# Nanobody variants against a Nocardiaceae single-stranded DNA-binding protein

Target, single-stranded DNA-binding protein from Nocardiaceae: MAEAPDPDRENPAAYEVLSERDFALLVKDPDSAVGRKIVLFGVVTQFDAATGTRQFRADTGPIQLESAYAYNQNTAVEARDAALVADVVEDDVVKMYVEVGGSVSYDTQIGGRTTVPGVIVNMIEIVD

Starting nanobody (VHH), numbered sequentially: QVQLQESGGGLVQPGGSLRLSCAASGSTIRGYALGWYRQPPGKQREWVATINADGGANYADSVKGRFAISRDNAKNTVYLQMNDLKPEDTAVYYCNARRLFKESWGQGTQVTVSS

A model of the two together, with the target as the first chain:
């Protein structure tokens, strides 16, 4: 089925800017926050054939930081539309308007599982 | 994956009320954002209301103040209380559940508002 429009999806004013404390609490149980619209900043850590055309990994935080290396929340990201991220590549620093998507788990190369917060991007900017 | 089944639709006079239910099975709704959408005759499906996992609710302008979405995670059910119904509310109403990488739709329930 086609996804029905949500008029706030493309409205930046509908997105909350979280404090570092509120973001830390959200990350402890992302499933309880599914659907919330928030602003995230981060650096793209993986965006390649293994992740797909609109899915990538990023280290994120709730506020813009001076150094890309200071972002420390491993986050799974899916763009709502591949066109939104067509120009985004690994190592880009981004501002994202996202919906919280819950927890997601992956098998790692070393044989364990990693569980991280996941988000759905509705709007994104490359920042510098 | 979560399966959704709507109920509670029917024929009602203008100014009347209905309560729609959407029962979920196969998975808990706890980690989902839940919504109601509707498709009026001859029109595209349109958003009506969403309730986030934390209980925060949002509404389309056309229904604000008349409709109330709620969720009961213990019963694995989402509700839409519809008050002060108008002929333009006539539609098939669909329940939706969404999280990262997963989305489910119900089959729909007909609501007809007619004098």
């Amino acid at each position: 089925m086609a996804e029905a429009p949500d008029p706030d999806r493309e409205n930046p004013a509908a997105y909350e800017v979280l404090s570092e404390r509120d973001f830390a609490l959200l990350v402890k149980d992302p499933d309880s926050a599914v659907g919330r619209k928030i602003v995230l900043f981060g650096v793209v850590t993986q965006f390649d054939a293994a992740t797909g055309t609109r899915q990538f990994r990023a280290d994120t935080g709730p506020i813009q930081l001076e150094s890309a290396y200071a972002y420390n929340q491993n986050t799974a990201v899916e763009a709502r539309d591949a066109a939104l991220v067509a120009d985004v590549v690994e190592d880009d620093v981004v501002k994202m308007y996202v919906e919280v998507g819950g927890s997601v788990s992956y098998d790692t190369q070393i044989g364990g599982r990693t569980t991280v917060p996941g988000v759905i991007v509705n709007m994104i900017e490359i920042v510098d | 994956q979560v399966q959704l089944q709507e109920s509670g639709g029917g024929l009602v006079q203008p100014g009347g009320s209905l309560r729609l239910s959407c029962a979920a099975s196969g998975s808990t709704i706890r980690g989902y954002a839940l919504g109601w959408y509707r498709q009026p005759p001859g029109k595209q499906r349109e958003w009506v209301a969403t309730i986030n996992a934390d209980g925060g609710a949002n509404y389309a302008d056309s229904v604000k103040g008349r409709f109330a979405i709620s969720r009961d995670n213990a019963k694995n059910t989402v509700y839409l209380q519809m008050n002060d119904l108008k002929p333009e509310d006539t539609a098939v109403y669909y329940c939706n559940a969404r999280r990262l990488f997963k989305e489910s739709w119900g089959q729909g329930t007909q609501v007809t508002v007619s004098s």

All structures and binding effects here are model predictions, and experiments might show otherwise.

## 1. R99→P/L100→Y

R99→P/L100→Y in CDR3, compared with the starting template, is predicted to reduce affinity sharply. The variant has no reliable pose. In the template, R99 forms a salt bridge with target D31 and hydrogen-bonds to the target's S103 backbone, while L100 lies against target G101, V104, G118 and I120. Proline cannot replace arginine's bonds and tyrosine may crowd the neighboring site, but their effects cannot be separated.

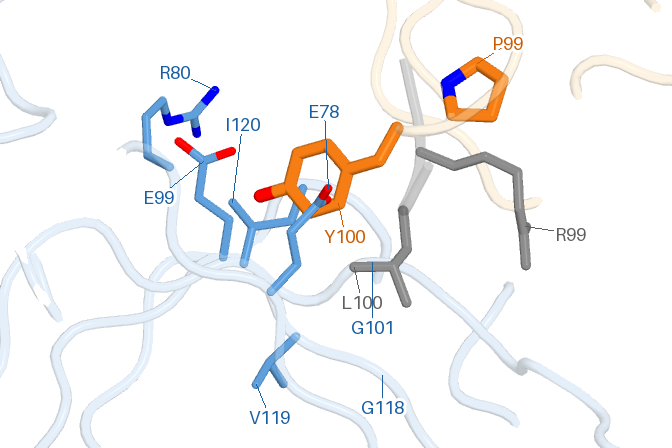
R99→P/L100→Y overlaid on the template's pose near target E78, G101 and I120, with old side chains gray, new ones orange and target residues blue. Here and below, any dashes link polar atoms that lie close in one sampled model; the discussion ignores those that don't recur across predictions.

## 2. A33→W/R99→F

A33→W/R99→F likely makes the nanobody a much looser binder than the template. No dependable complex emerges. Tryptophan adds bulk where the small CDR1 residue A33 meets target V34, and phenylalanine removes the charge that pairs with target D31. Either could be responsible.

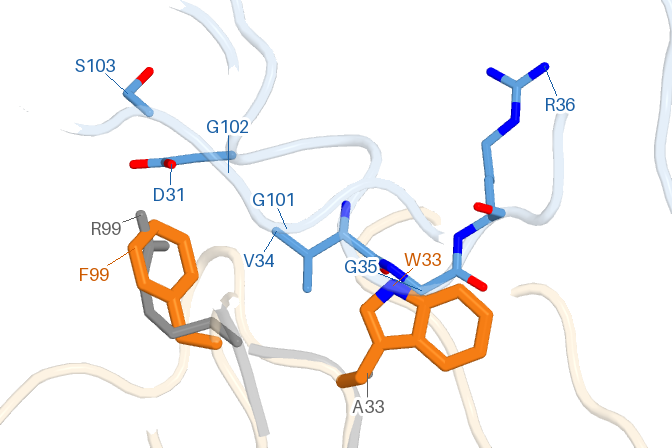
A33→W/R99→F overlaid on the template's pose near target D31, V34 and S103.

## 3. F101→L

The CDR3 edit F101→L is predicted to strengthen binding. Phenylalanine rests on target Q55 and E78, whereas leucine rests on E78 and I120. Elsewhere, binder Y37 reaches target P5, binder R98 pairs with target E99, and binder E103 hydrogen-bonds to the target's A4 backbone. The smaller side chain may let the nanobody settle more favorably. This variant becomes the template.

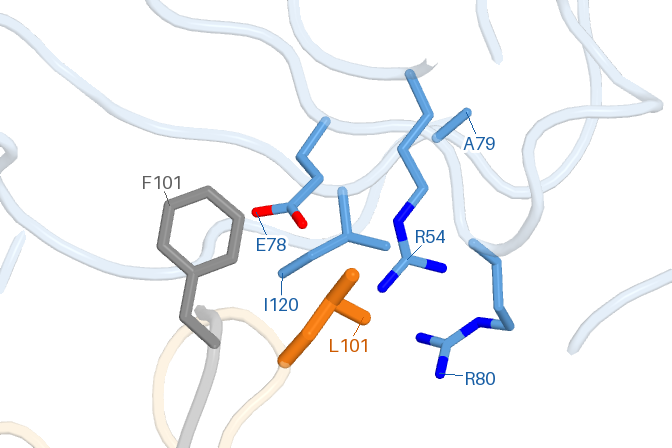
F101→L near target E78, R80 and I120, with the old binder overlaid on the new pose.

## 4. N52→Y

For the N52→Y variant, predicted affinity falls far below the template's. Both side chains at this CDR2 position touch target G35 and R36, so the contacts do not explain the drop. The template is retained.

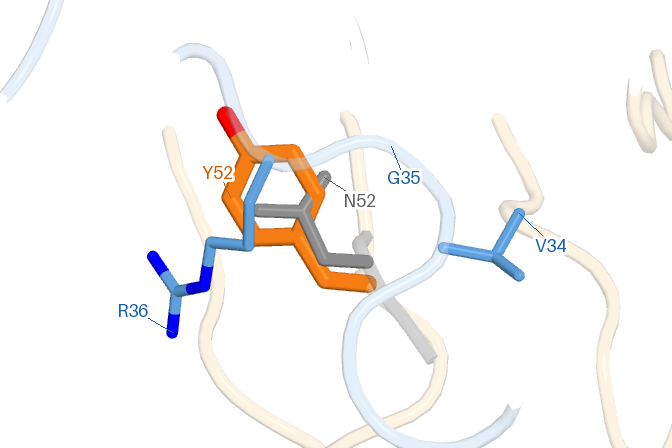
N52→Y beside target V34, G35 and R36.

## 5. N58→R/L100→I

N58→R/L100→I is predicted to enhance affinity over the template. In CDR2, N58 has no consistent partner, but arginine forms salt bridges with the acidic target residues D6 and D8, despite the nearby positive K37. I100 keeps leucine's backbone hydrogen bond to target G101 and extends its packing to E78 and V119.

Framework R45 and W47 gain backbone bonds to target A4, while binder Y37 loses target A4 and P5, and binder R98 loses target E99. Neither edit can be credited alone, and both enter the template.

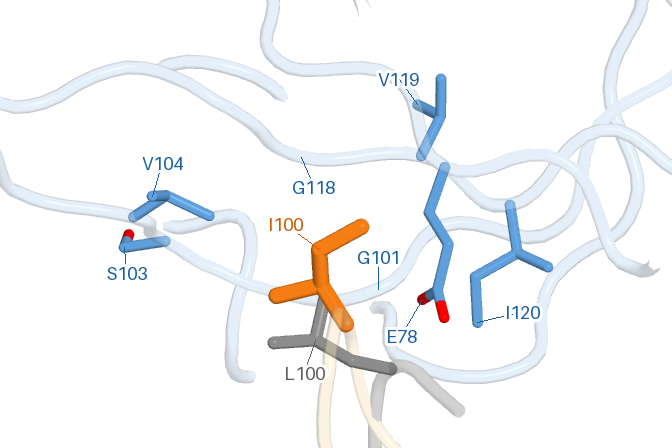
The L100→I edit among target E78, G101, V104, G118 and V119.

## 6. G31→Q/R99→V

G31→Q/R99→V likely yields a far looser binder than the template. Its placement on the target is uncertain. G31 in CDR1 only grazes target D31 and V34, and glutamine may not fit there. Valine also removes the salt bridge and side-chain hydrogen bond of R99, so the cause is ambiguous.

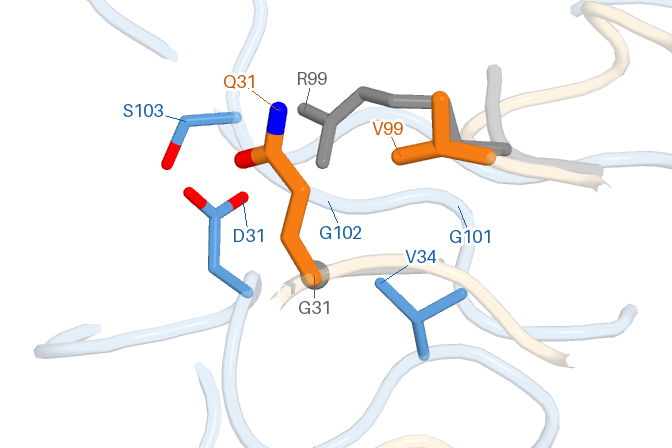
G31→Q/R99→V overlaid on the template's pose near target D31, V34 and S103.

## 7. D54→S

The CDR2 edit D54→S is predicted to weaken binding greatly. Aspartate only brushes target S32 and R36 in this template, while serine hydrogen-bonds to the S32 backbone, and binder R98 regains target E99. However, framework R45 and W47 lose their bonds to target A4, and W47 leaves target D6. These distant losses may outweigh the gains.

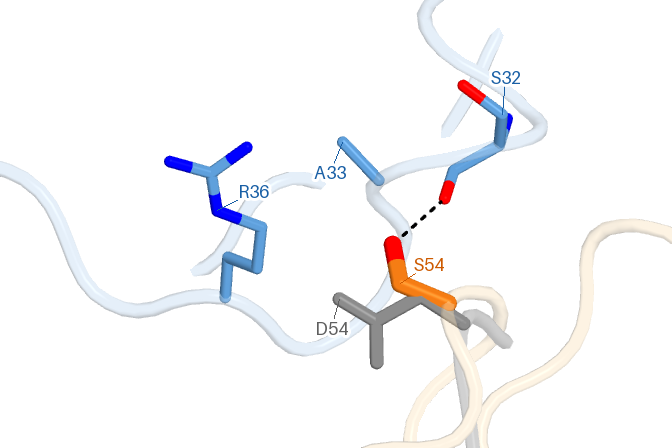
D54→S beside target S32, A33 and R36.

## 8. I100→V

For the I100→V variant, predicted affinity stays about level with the template's. Valine preserves the backbone bond to target G101 and the packing on V104 and G118, exchanging E78 and V119 for I120. A slightly smaller branched hydrophobic residue appears sufficient. The template keeps I100.

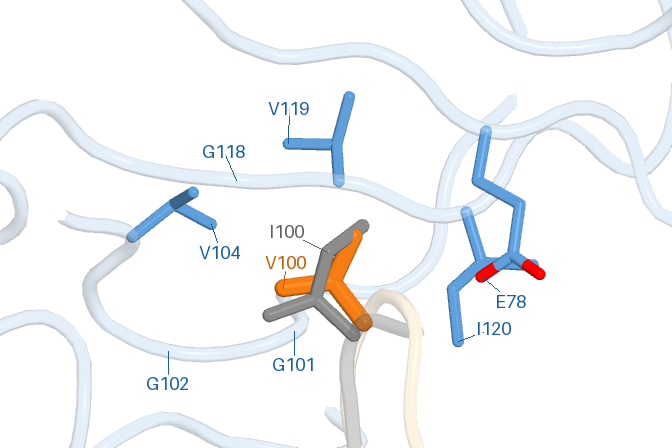
I100→V among target G101, V104, G118 and I120.

## 9. Y32→V/N52→S

Y32→V/N52→S, compared with the template, is predicted to reduce affinity severely. No convincing pose is found. Y32 in CDR1 makes only marginal contact with target V34, and N52 lies against target G35. Shrinking them may remove support for the loops, although neither edit is isolated.

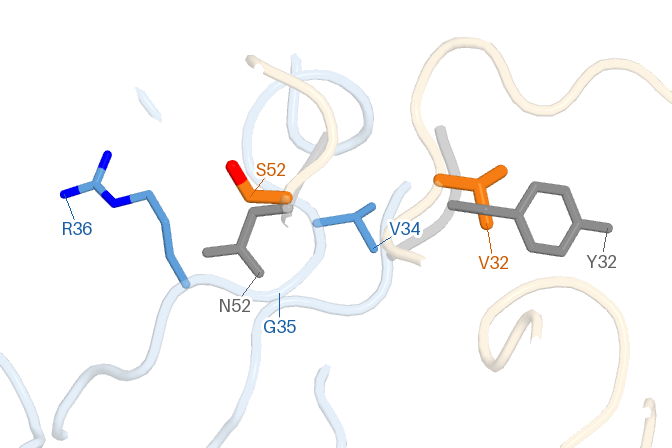
Y32→V/N52→S overlaid on the template's pose near target V34, G35 and R36.

## 10. I100→N

I100→N likely makes the nanobody a looser binder than the template. Asparagine retains its backbone bond and packing with target G101 but gives up E78, V104, G118 and V119. The framework bonds to target A4 also disappear, although binder R98 and L101 gain contacts. A small polar amide seems poorly suited to this largely nonpolar patch.

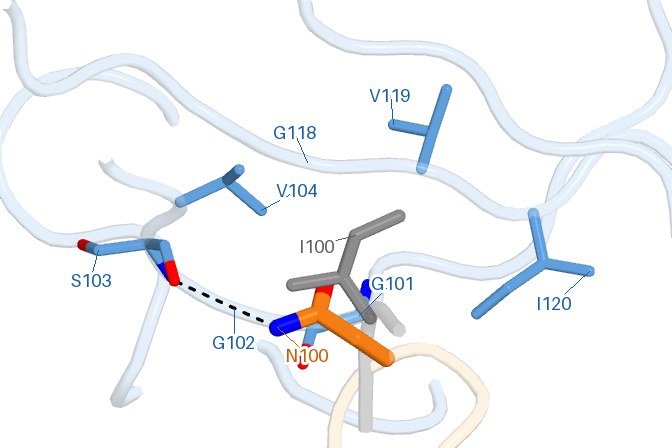
I100→N near target G101, V104, G118 and V119.

## 11. R98→Y

The CDR3 edit R98→Y is predicted to strengthen binding. Arginine pairs with target E78 but sits close to the like-charged target R80. Tyrosine gives up that salt bridge, keeps the contact with target I120, and both packs against and hydrogen-bonds to target E99. Binder I100 also reaches target A76. Relief of repulsion together with ring packing plausibly explains the gain, and Y98 joins the template.

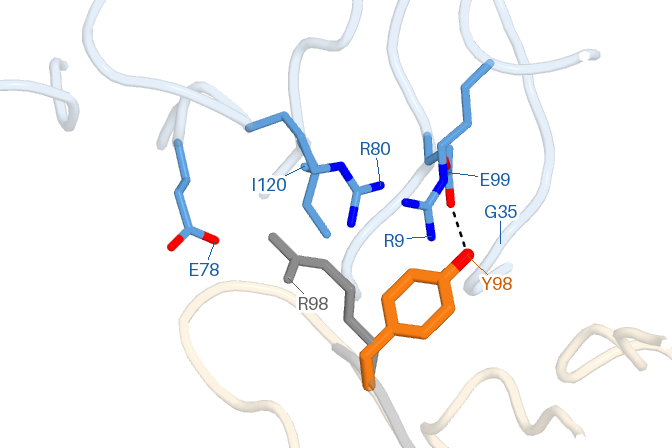
R98→Y among target E78, R80, E99 and I120.

## 12. R99→Y

For the R99→Y variant, predicted affinity falls steeply relative to the template. The complex has no trustworthy pose. Because this edit stands alone, it suggests that arginine's bonds to target D31 and the S103 backbone anchor CDR3. Their loss could also account for the outcomes of variants 1, 2 and 6.

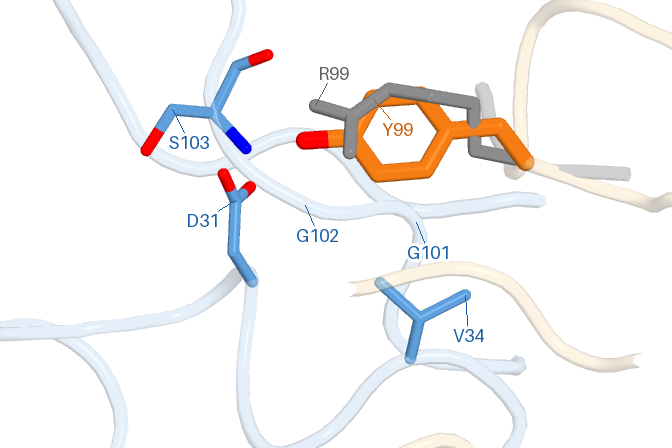
R99→Y overlaid on the template's pose near target D31, G102 and S103.

## 13. N52→Y/I100→H

N52→Y/I100→H is predicted to reduce affinity far below the template's. Y52 stays on target G35 and adds hydrogen bonds to D6 and K37. H100 keeps most of isoleucine's contacts and hydrogen-bonds to the target's V119 backbone. Meanwhile, framework Q44 and R45 lose their hold on target E3. Given variant 4, Y52 may suffice to cause the drop, leaving the effect of histidine unresolved.

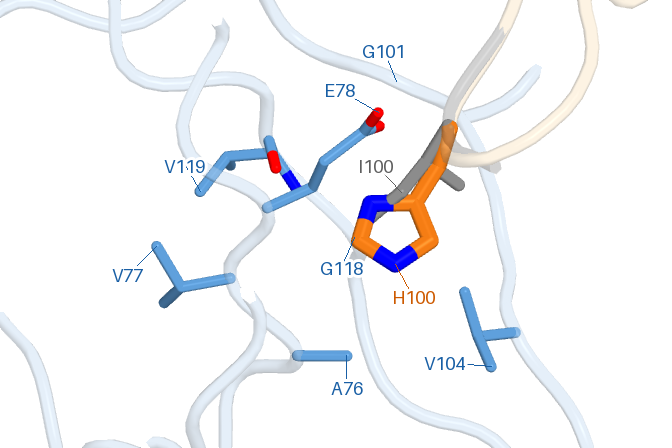
The I100→H edit among target A76, E78, V104 and V119.

## 14. D54→E

D54→E likely gives a much looser binder than the template. Glutamate touches target A33 and forms a salt bridge with R36, but loses the backbone bond to S32. Framework Q44 also loses its hydrogen bond to target E3. Since both serine and glutamate fare poorly, aspartate's combination of length and charge may matter.

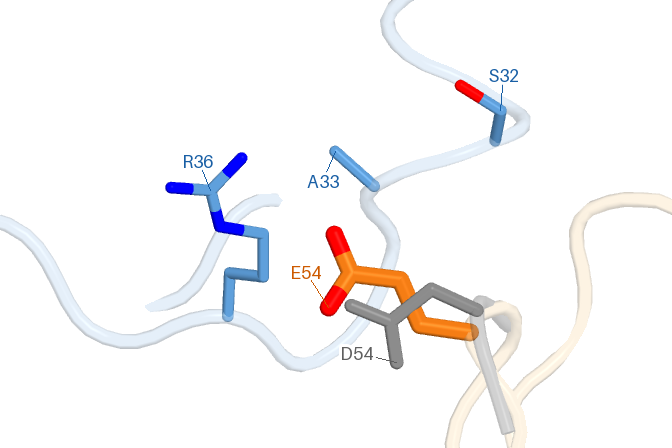
D54→E beside target S32, A33 and R36.

## 15. N52→T

The CDR2 edit N52→T is predicted to leave binding roughly unchanged. Threonine lies against target G35 as asparagine does, suggesting that a compact polar residue of similar size fits. The hydrogen bond from binder Q44 to target E3 is lost at little apparent cost. The template keeps N52.

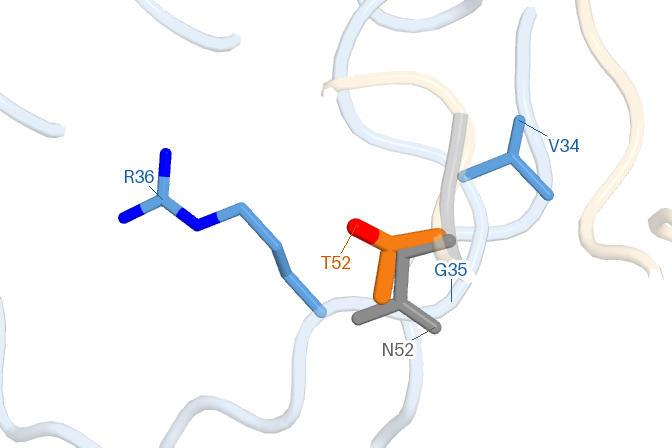
N52→T beside target V34, G35 and R36.

## 16. Y32→H/Y98→N

For the Y32→H/Y98→N variant, predicted affinity falls far below the template's. Its pose cannot be assigned with confidence. Histidine alters a residue that scarcely meets target V34, while asparagine removes the ring that lies against target E99 and I120. This pair alone does not show which matters more.

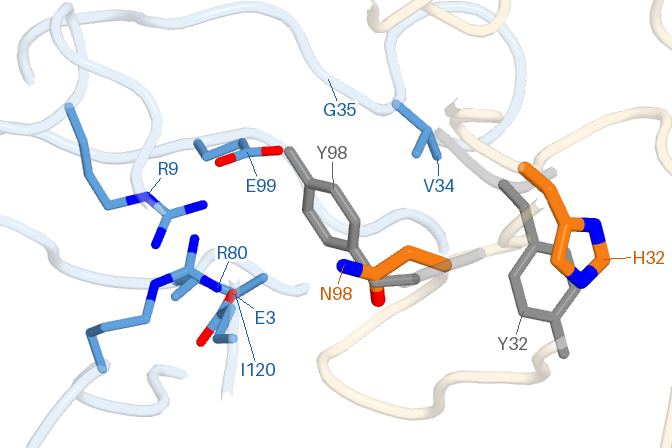
Y32→H/Y98→N near target V34, E99 and I120.

## 17. Y98→N

Y98→N alone, compared with the template, is predicted to reduce affinity substantially. Asparagine loses target E99 and only skims R9, V34, R80 and I120. Binder Q44 and R45 also lose their bonds to target E3. Asparagine is neutral like tyrosine, so avoiding repulsion from target R80 appears insufficient without a side chain that fills the site. This edit could by itself explain much of the loss in variant 16.

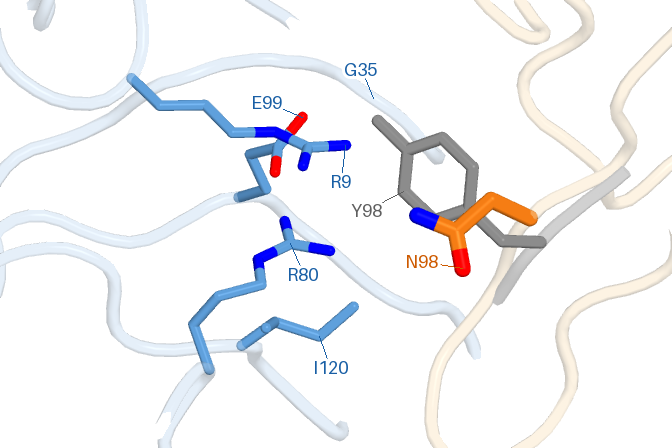
Y98→N near target R80, E99 and I120.

## Final design and target preferences

The best design is variant 11, which carries N58→R/R98→Y/L100→I/F101→L. It has a confidently modelled interface and is predicted to bind far better than the starting nanobody.

Final sequence: QVQLQESGGGLVQPGGSLRLSCAASGSTIRGYALGWYRQPPGKQREWVATINADGGARYADSVKGRFAISRDNAKNTVYLQMNDLKPEDTAVYYCNAYRILKESWGQGTQVTVSS

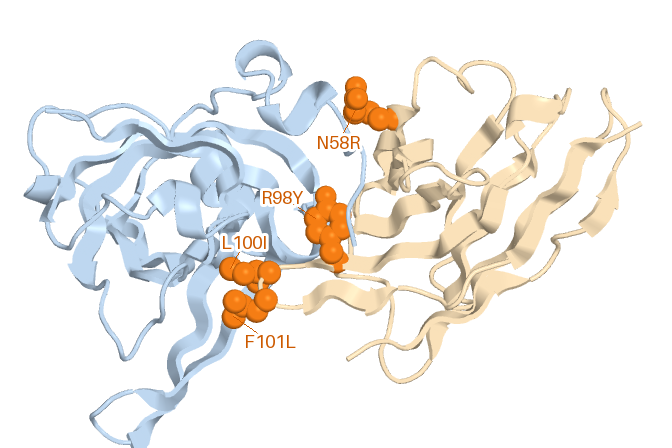
The final complex, with the target pale blue, the binder pale orange and side chains that differ from the start as orange spheres.

The predictions favor an interface centered on CDR3. Binder position 99 calls for arginine to engage target D31 and the S103 backbone. Position 98 favors tyrosine against target E99 and I120, over either a positive charge near target R80 or a short amide. Position 100 suits isoleucine or valine against target G101, V104 and G118, and position 101 prefers leucine to phenylalanine beside target E78.

In CDR2, the predictions favor asparagine or threonine at 52 and aspartate at 54. Arginine at 58 complements target D6 and D8, although its benefit is seen only together with I100. Binder A33 and A53 rest on target V34, and framework Q44, R45 and W47 hold the target's N-terminal segment, contacts that are partly lost in several variants with weaker predicted binding.

The edits to avoid are replacement of R99, tyrosine at 52, serine or glutamate at 54, and asparagine at 98 or 100. A new hydrogen bond or salt bridge does not by itself improve predicted affinity, particularly when existing contacts are lost along with it.